Biochemist: The target is the co-chaperone DjlA N-terminal domain-containing protein from Bacteroidota.

Target sequence: MNSKQLNIKFYQNVAKVFYAMAYVDNEIRETEIRALKNIVKEEWVLLDETEDDFHTDGAYQIEVVFDWLQSKDANAKISYKEFTEYYEDHPYFFTNSIKELILKTAEKIASAFAGKNKSELIFLGNLSILFRKEMGLV

Starting minibinder: RRRRRRRSSESKKKKREEYEKKIQKIYNKFVDLLEKVQKREEDDDDDDDDDDKEEDDKLFKKAFKYLEELIKLYELFLRATDQ

Co-folded model of the target and the binder:
């Protein structure tokens, strides 16, 4: 499997967990969308330094798929399940650095709306448990 | 002029083990708090609303603080171990 195809499918599937995080309260807010766009520009773009046409477009697939899922009012639980299936099928692509960045991004989305709530905590907690179970640290 | 950091295999392994211990401790505390938050959400049909809400808010904020610390420890661990 080559890195170009991995980058596209990887980013597309990562977008699904961020969509599910943002939709956890049955409403996606502008501040959450803005927080996602900021961290994609600041951190996710750097992951795809090996592609000329692709430097800014590969990581931006996160935003494209997020917008697509929002436009069709996709089911958040299905989106999360699709992410976890991709994650479990591709363990070598989810390095500790990638897991940390996913958690950081999800936490930034959760914090973008005024006041943290229980649904956001539970989502982030379950994601942390998923990643901890699969980390090479244990 | 920048001095090169001296490092051995044993020093790096020891640092990794220290971070893993810290991460595991914070993770265990977070999971315990998360379970309490989830249990209170399921049992939220009692009469004592105002006092229960304030204690639930404190528990919930504490759980978020541990989660934020856990994420920070992951970042520090990766930086300290060159991962």
């Amino acid at each position: 499997m080559n890195s170009k195809q991995l980058n596209i499918k990887f980013y597309q599937n990562v977008a699904k967990v961020f969509y599910a995080m943002a939709y956890v309260d049955n409403e996606i807010r502008e501040t959450e969308i803005r927080a996602l766009k900021n961290i994609v520009k600041e951190e996710w773009v750097l992951l795809d330094e090996t592609e000329d046409d692709f430097h800014t477009d590969g990581a931006y697939q996160i935003e494209v798929v997020f917008d697509w899922l929002q436009s069709k009012d996709a089911n958040a639980k299905i989106s999360y399940k699709e992410f976890t299936e991709y994650y479990e099928d591709h363990p070598y692509f989810f390095t500790n650095s990638i897991k940390e960045l996913i958690l950081k991004t999800a936490e930034k989305i959760a914090s973008a709306f005024a006041g943290k709530n229980k649904s956001e905590l539970i989502f982030l907690g379950n994601l942390s448990i998923l990643f901890r179970k699969e980390m090479g640290l244990v | 002029r920048r001095r090169r950091r001296r490092r051995s295999s044993e020093s790096k392994k020891k640092k990794r083990e220290e971070y893993e211990k810290k991460i595991q401790k914070i993770y265990n505390k977070f999971v315990d708090l998360l379970e309490k938050v989830q249990k209170r959400e399921e049992d939220d049909d009692d009469d004592d609303d105002d006092d229960d809400k304030e204690e639930d808010d404190k528990l919930f904020k504490k759980a978020f603080k541990y989660l934020e610390e856990l994420i920070k420890l992951y970042e520090l661990f990766l930086r300290a171990t060159d991962q």

All structures and binding outcomes here are computed predictions, not measurements.

Does L67V make this a better or a worse binder?

Structural biologist: Binder L67 rests against target L124. The variant is predicted to be far worse, with no reliable placement on the target. Valine is shorter and less suited to a helix, and either could matter. Leucine stays.

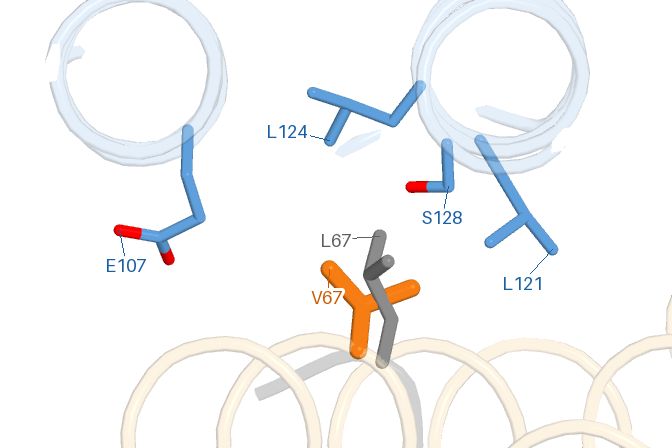
L67V near target L121 and L124, with the old side chain gray, the new one orange and target residues blue. Only one of the repeated predictions is pictured each time, with dashes for its possible hydrogen bonds; the discussion ignores those that don't recur across predictions.

Biochemist: After E41V+D56W, does binding go down?

Structural biologist: Both original residues graze target K118. Predicted binding does go down, and no convincing complex forms, so neither mutation is kept. Removing acids near a lysine may cost some attraction.

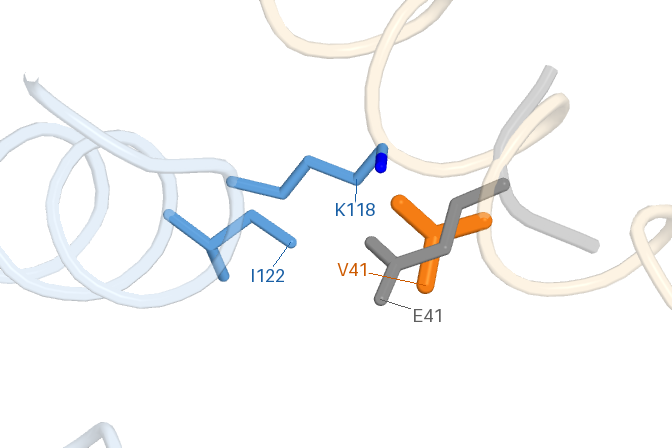
E41V near target K118 and I122.

Biochemist: How does Q38K bind compared with the starting design?

Structural biologist: Binder Q38 leans on target I122. The variant is predicted to bind more tightly and becomes the best design so far. Lysine keeps that contact and adds a hydrogen bond to target N126, probably because its long chain can cover the isoleucine while its amine reaches the asparagine.

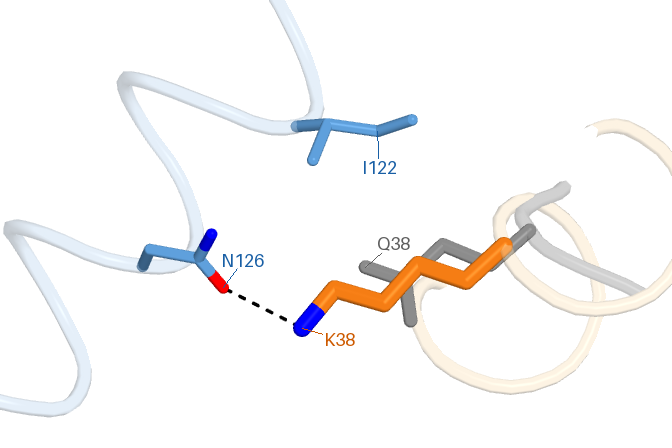
Q38K beside target I122 and N126.

Biochemist: Is the binder better or worse with E20L?

Structural biologist: Binder E20 forms a salt bridge with target R132. The prediction is a worse binder, so glutamate stays. Leucine only brushes target L137, while binder Q24 loses its hydrogen bond to target R132 and binder Y74 leaves target L103. In this design, the polar hold on the arginine seems useful.

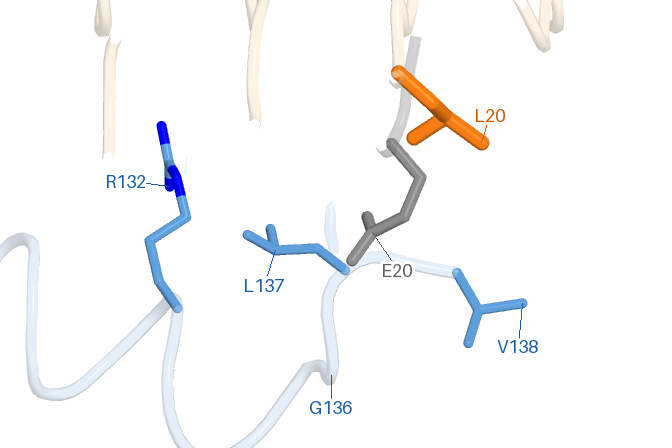
E20L near target R132 and L137.

Biochemist: Does binding fall after E20D+Y27A+F64Q?

Structural biologist: Alongside that salt bridge, binder Y27 contacts target I129 and R132, and binder F64 contacts target K116, E120 and L121. Predicted binding falls steeply, and the set is dropped. No dependable complex emerges; shrinking three contacting side chains together may remove too much.

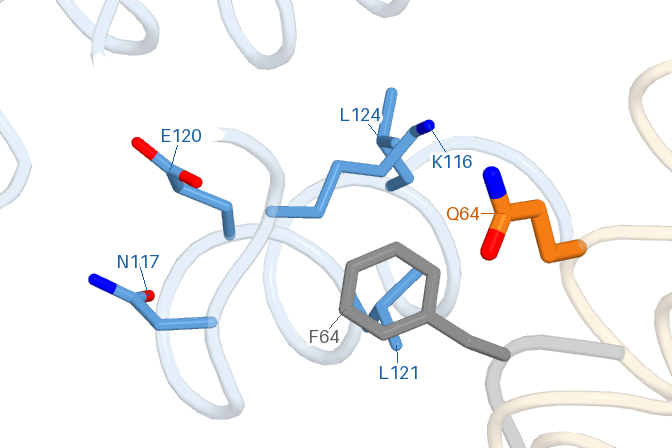
F64Q near target K116, E120 and L121.

Biochemist: How does I23D+D56W+L70T+I71Y compare with the best design so far?

Structural biologist: Binder I23 and D56 skim target R132 and K118 respectively, binder I71 meets target E107, and binder L70 has no steady partner. Modelled binding is far weaker, so nothing is kept. Without a trustworthy placement, the contacts cannot say which mutation is responsible.

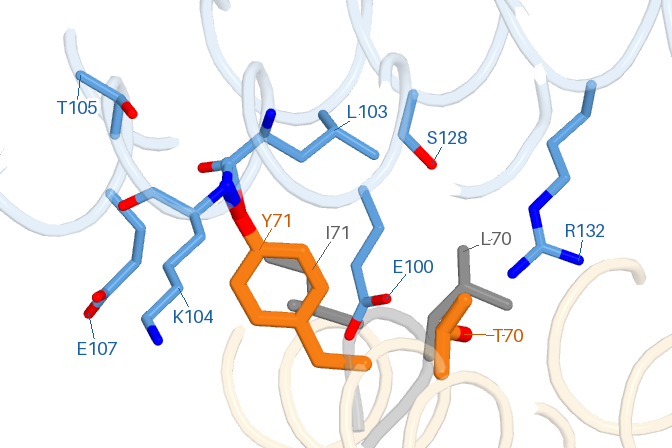
L70T+I71Y near target L103, E107 and S128.

Biochemist: Would Y74M+L78W give a better or a worse binder?

Structural biologist: Binder Y74 touches target L103 and M135, and binder L78 touches target N96 and E100. A better binder is predicted, and both mutations carry forward. Methionine settles against target S128, F131, R132 and M135. Tryptophan keeps leucine's partners and adds target K99, L103 and F131, while binder R79 gains a salt bridge to target E100. A flexible chain beside a broad ring probably fills this partly hydrophobic surface better, though neither can be credited alone.

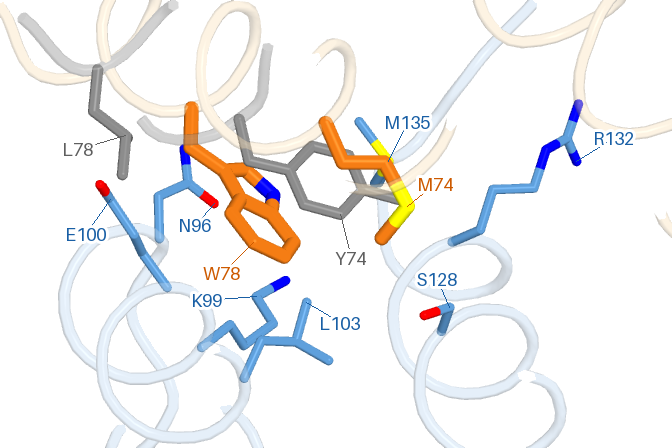
Y74M+L78W near target N96, L103, S128 and M135.

Biochemist: Does F30W+I71N+W78L lower binding?

Structural biologist: Binder F30 lies on target L121 and G125, while binder I71 and W78 have the contacts already described. Predicted binding drops sharply, and the set is discarded. Leucine gives up target K99, L103 and F131. Binder W30 shifts to target G125, S128 and I129, binder N71 hydrogen-bonds to target R132, and binder L34 loses target I122. The mutations together appear to disturb the fit of both helices.

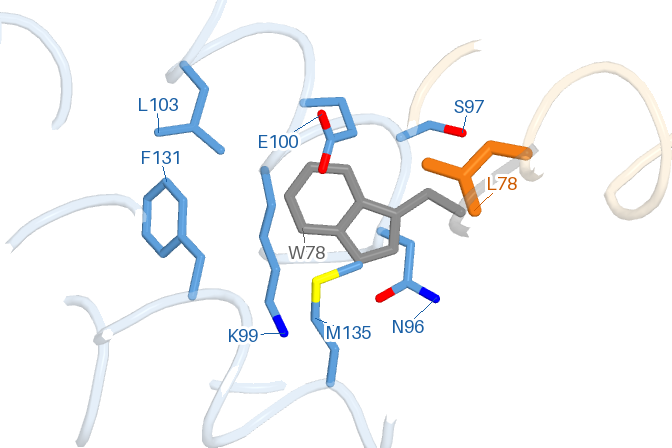
W78L near target K99, L103 and F131.

Biochemist: Describe how E41Y+F64I+R79E+T81H binds.

Structural biologist: Binder E41 and R79 form salt bridges with target K118 and E100 respectively. Binder F64 covers target K116 and L121, and binder T81 hydrogen-bonds to target N96. Binding is predicted to weaken, so these are dropped. Tyrosine gains a hydrogen bond to target S119, but both bridges vanish, isoleucine loses target K116, and histidine only grazes target N96. Placing glutamate beside target E100 probably adds repulsion.

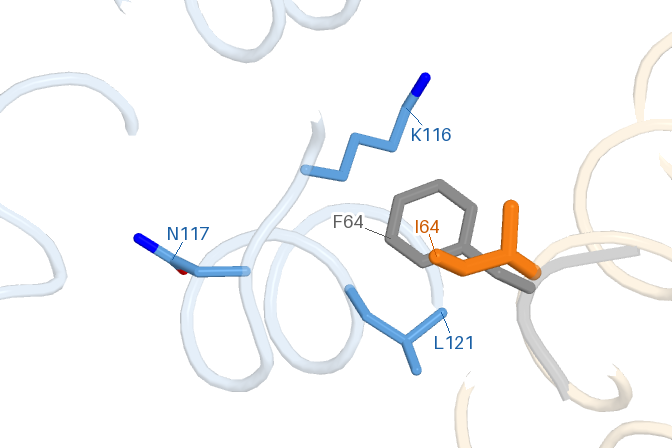
F64I near target K116 and L121.

Biochemist: Is Y27A+D47P+E75I better or worse?

Structural biologist: Binder Y27 spans target I129 and R132, binder D47 sits in the loop without a steady partner, and binder E75 lies near the target acids E100 and E107. The prediction stays comparable, and nothing is adopted. Alanine loses target I129, while isoleucine touches target E100 without a competing charge. The effects may cancel, or each may be small.

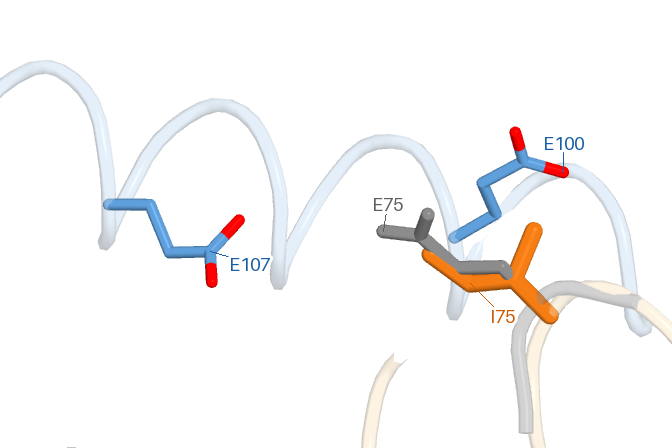
E75I near target E100 and E107.

Biochemist: After Q24D+Y27A+F64Q, does binding decline?

Structural biologist: Binder Q24 hydrogen-bonds to target R132, and the two rings cover target I129, R132, K116 and L121. Predicted binding declines, so the set is rejected. Aspartate makes a salt bridge with target R132, but binder F30 and A63 lose target L121, and binder E68 loses its bridge to target K116. The new pairing apparently cannot offset those losses.

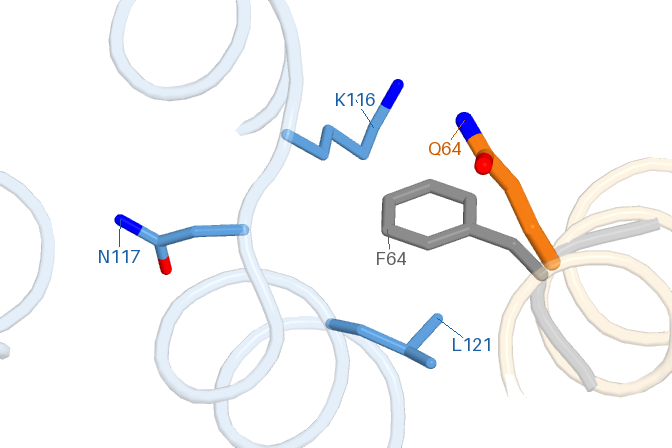
F64Q beside target K116, N117 and L121.

Biochemist: How does E20L+I23V+E41K compare?

Structural biologist: By this round, binder E20 rests on target L137, binder I23 touches target R132, and binder E41 pairs with target K118. Tighter binding is predicted, making this the best design so far. Leucine, valine and binder W78 all reach target M135. Lysine hydrogen-bonds to target S119, and binder D82 to target N96. Hydrophobic cover for the methionine may help, and unlike in round four, E20L has no salt bridge to break. No single mutation is isolated, though.

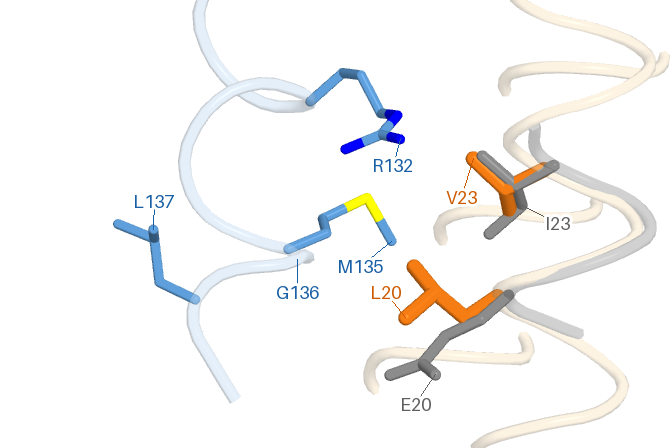
E20L+I23V near target R132, M135 and L137.

Biochemist: Does R6K+Y27A improve or worsen the binder?

Structural biologist: Binder R6 has no lasting target contact, and binder Y27 still meets target I129 and R132. The variant is predicted to be comparable and is not kept. Alanine retains only target R132, suggesting that the ring is dispensable here.

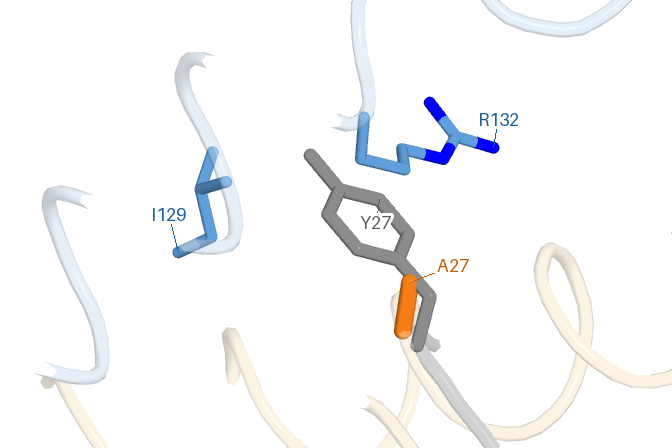
Y27A beside target I129 and R132.

Biochemist: Does binding go down with L67V+L70N+M74S?

Structural biologist: Binder L67 sits against target L121 and L124, binder L70 skims target S128, and binder M74 contacts target S128, F131, R132 and M135. Predicted binding plunges, with no reliable complex, so all three residues stay. Lost hydrophobic bulk is the likely cause, and L67V was already very damaging alone.

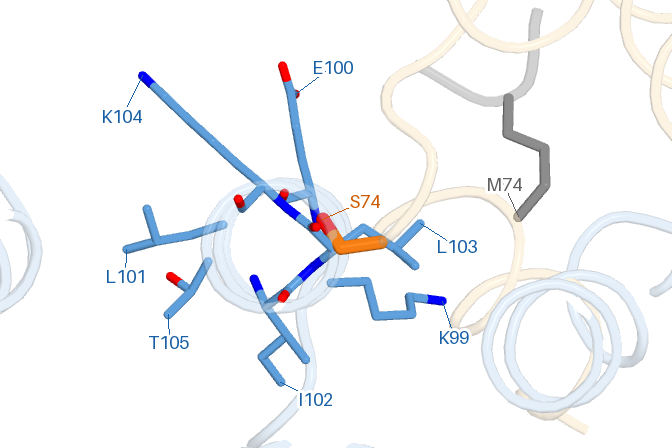
M74S, with the variant overlaid on the earlier design's pose, near target E100 and L103.

Biochemist: How does S11E+D32P+R40Y+E75I bind relative to the best design so far?

Structural biologist: Of these binder residues, only E75 has steady target neighbours, the acids E100 and E107. Modelled binding is tighter, and all four mutations carry forward. Isoleucine lies against target E100, binder L34 gains target L121, and binder D56 forms a salt bridge with target K118. Binder K41 still touches target S119 but loses its hydrogen bond. Relief of repulsion is plausible, yet the earlier set containing E75I brought no gain, so the other mutations may contribute indirectly.

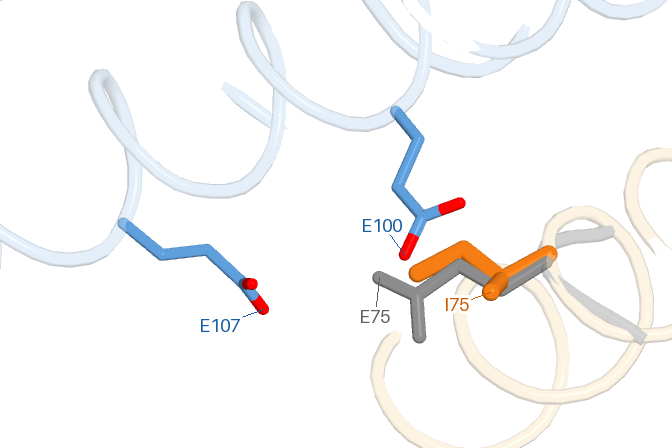
E75I beside target E100 and E107.

Biochemist: Is V31L+F64Q a better or a worse binder?

Structural biologist: Binder V31 brushes target I129, and binder F64 rests on target K116 and L121. It is predicted to be neither, and is not adopted. Both replacements touch those partners lightly, and binder F30, L34 and A63 lose target L121. The contacts do not explain why this costs so little.

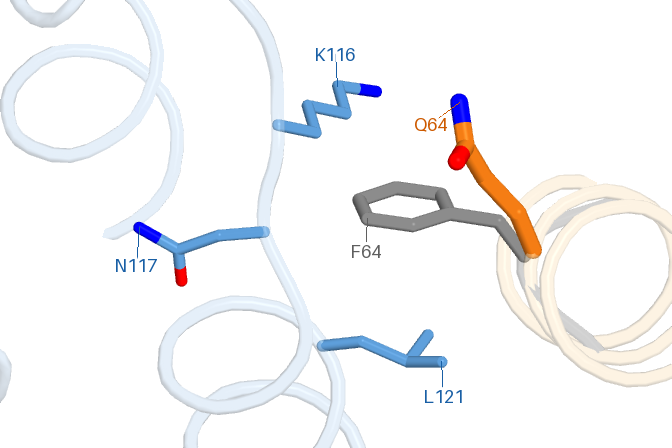
F64Q near target K116 and L121.

Biochemist: Does R7L+S9P+D46E reduce binding?

Structural biologist: None of these binder residues steadily touches the target. Predicted binding stays level, and nothing is kept. The replacements also lack target partners, which probably explains it, although binder A63 slips off target L121.

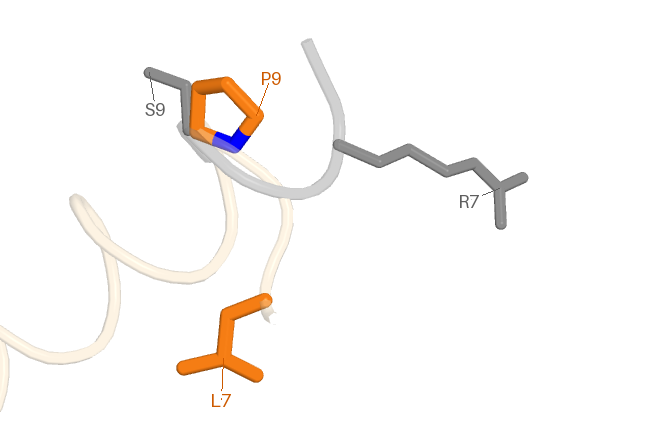
R7L+S9P, with the old binder overlaid on the new pose and no target residue close enough to draw.

Biochemist: How does F64Q bind on its own?

Structural biologist: The ring still lies on target K116 and L121. The variant is expected to bind about as well, and phenylalanine stays. Glutamine makes only glancing contact, binder F30 and L34 lose target L121, and binder F60 loses target K116. The ring seems optional here, so earlier setbacks involving it may reflect the accompanying mutations or a less tolerant design.

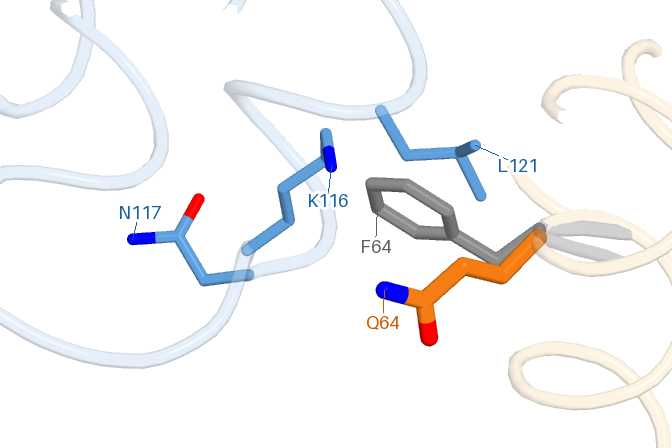
F64Q with target K116, N117 and L121.

Biochemist: Is the binder better or worse with S9P+K62L?

Structural biologist: Neither binder residue has a steady target partner. The prediction is comparable, and the pair is not adopted. The replacements gain no contacts, so these positions probably matter little to the interface.

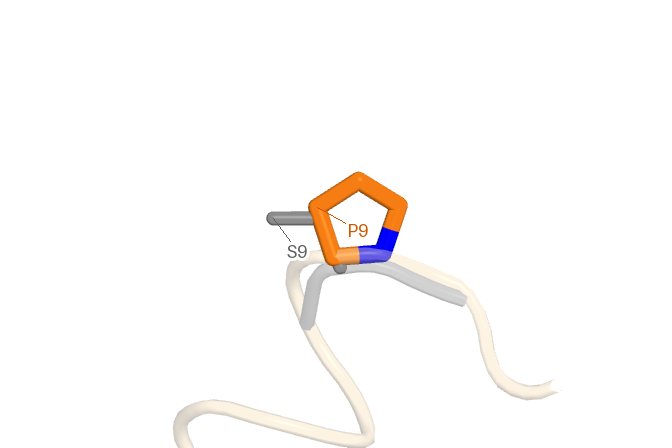
S9P, with no target residue close enough to draw.

Biochemist: Which design is best overall?

Structural biologist: The one from round fifteen, carrying S11E+E20L+I23V+D32P+Q38K+R40Y+E41K+Y74M+E75I+L78W. It is predicted to bind far better than the start, with a confidently modelled interface.

Final sequence: RRRRRRRSSEEKKKKREEYLKKVQKIYNKFVPLLEKVKKYKEDDDDDDDDDDKEEDDKLFKKAFKYLEELIKLMILFWRATDQ

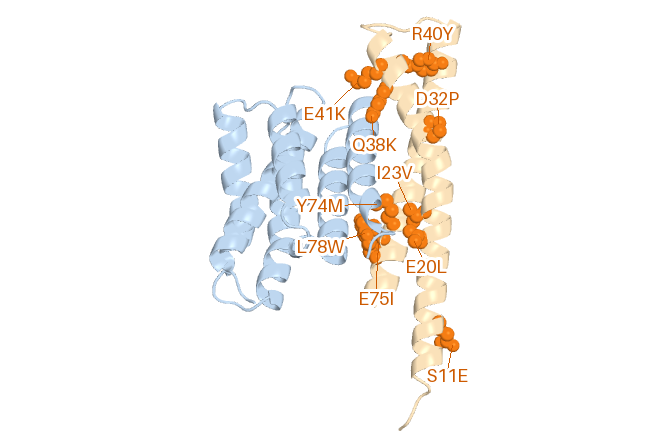
The final complex, with the target pale blue, the binder pale orange and side chains that differ from the start as orange spheres.

Biochemist: What does this target want from a binder?

Structural biologist: The predictions favor two helices presenting a hydrophobic face. Binder F30, L34, V37, F60 and L67 cover the patch around target L121, I122 and L124, with the clearest evidence for leucine at 67. Further along, they favor flexible M74 paired with aromatic W78 over target L103, F131 and M135, with binder L20 also reaching that methionine.

Around this face, they favor lysine at binder position 38 for target N126, the only gain traced to a single mutation. Complementary charges pair binder D56, E68 and R79 with target K118, K116 and E100 respectively, binder Q24 hydrogen-bonds to target R132, and an uncharged residue at binder position 75 may suit its acidic neighbours.

The binder rings at 27 and 64 each appear dispensable in the later designs, although both sets that remove them together fare worse. The predictions argue against shortening binder L67 and, less directly because those mutations come in groups, against shrinking binder M74 or W78 or placing an acid beside target E100.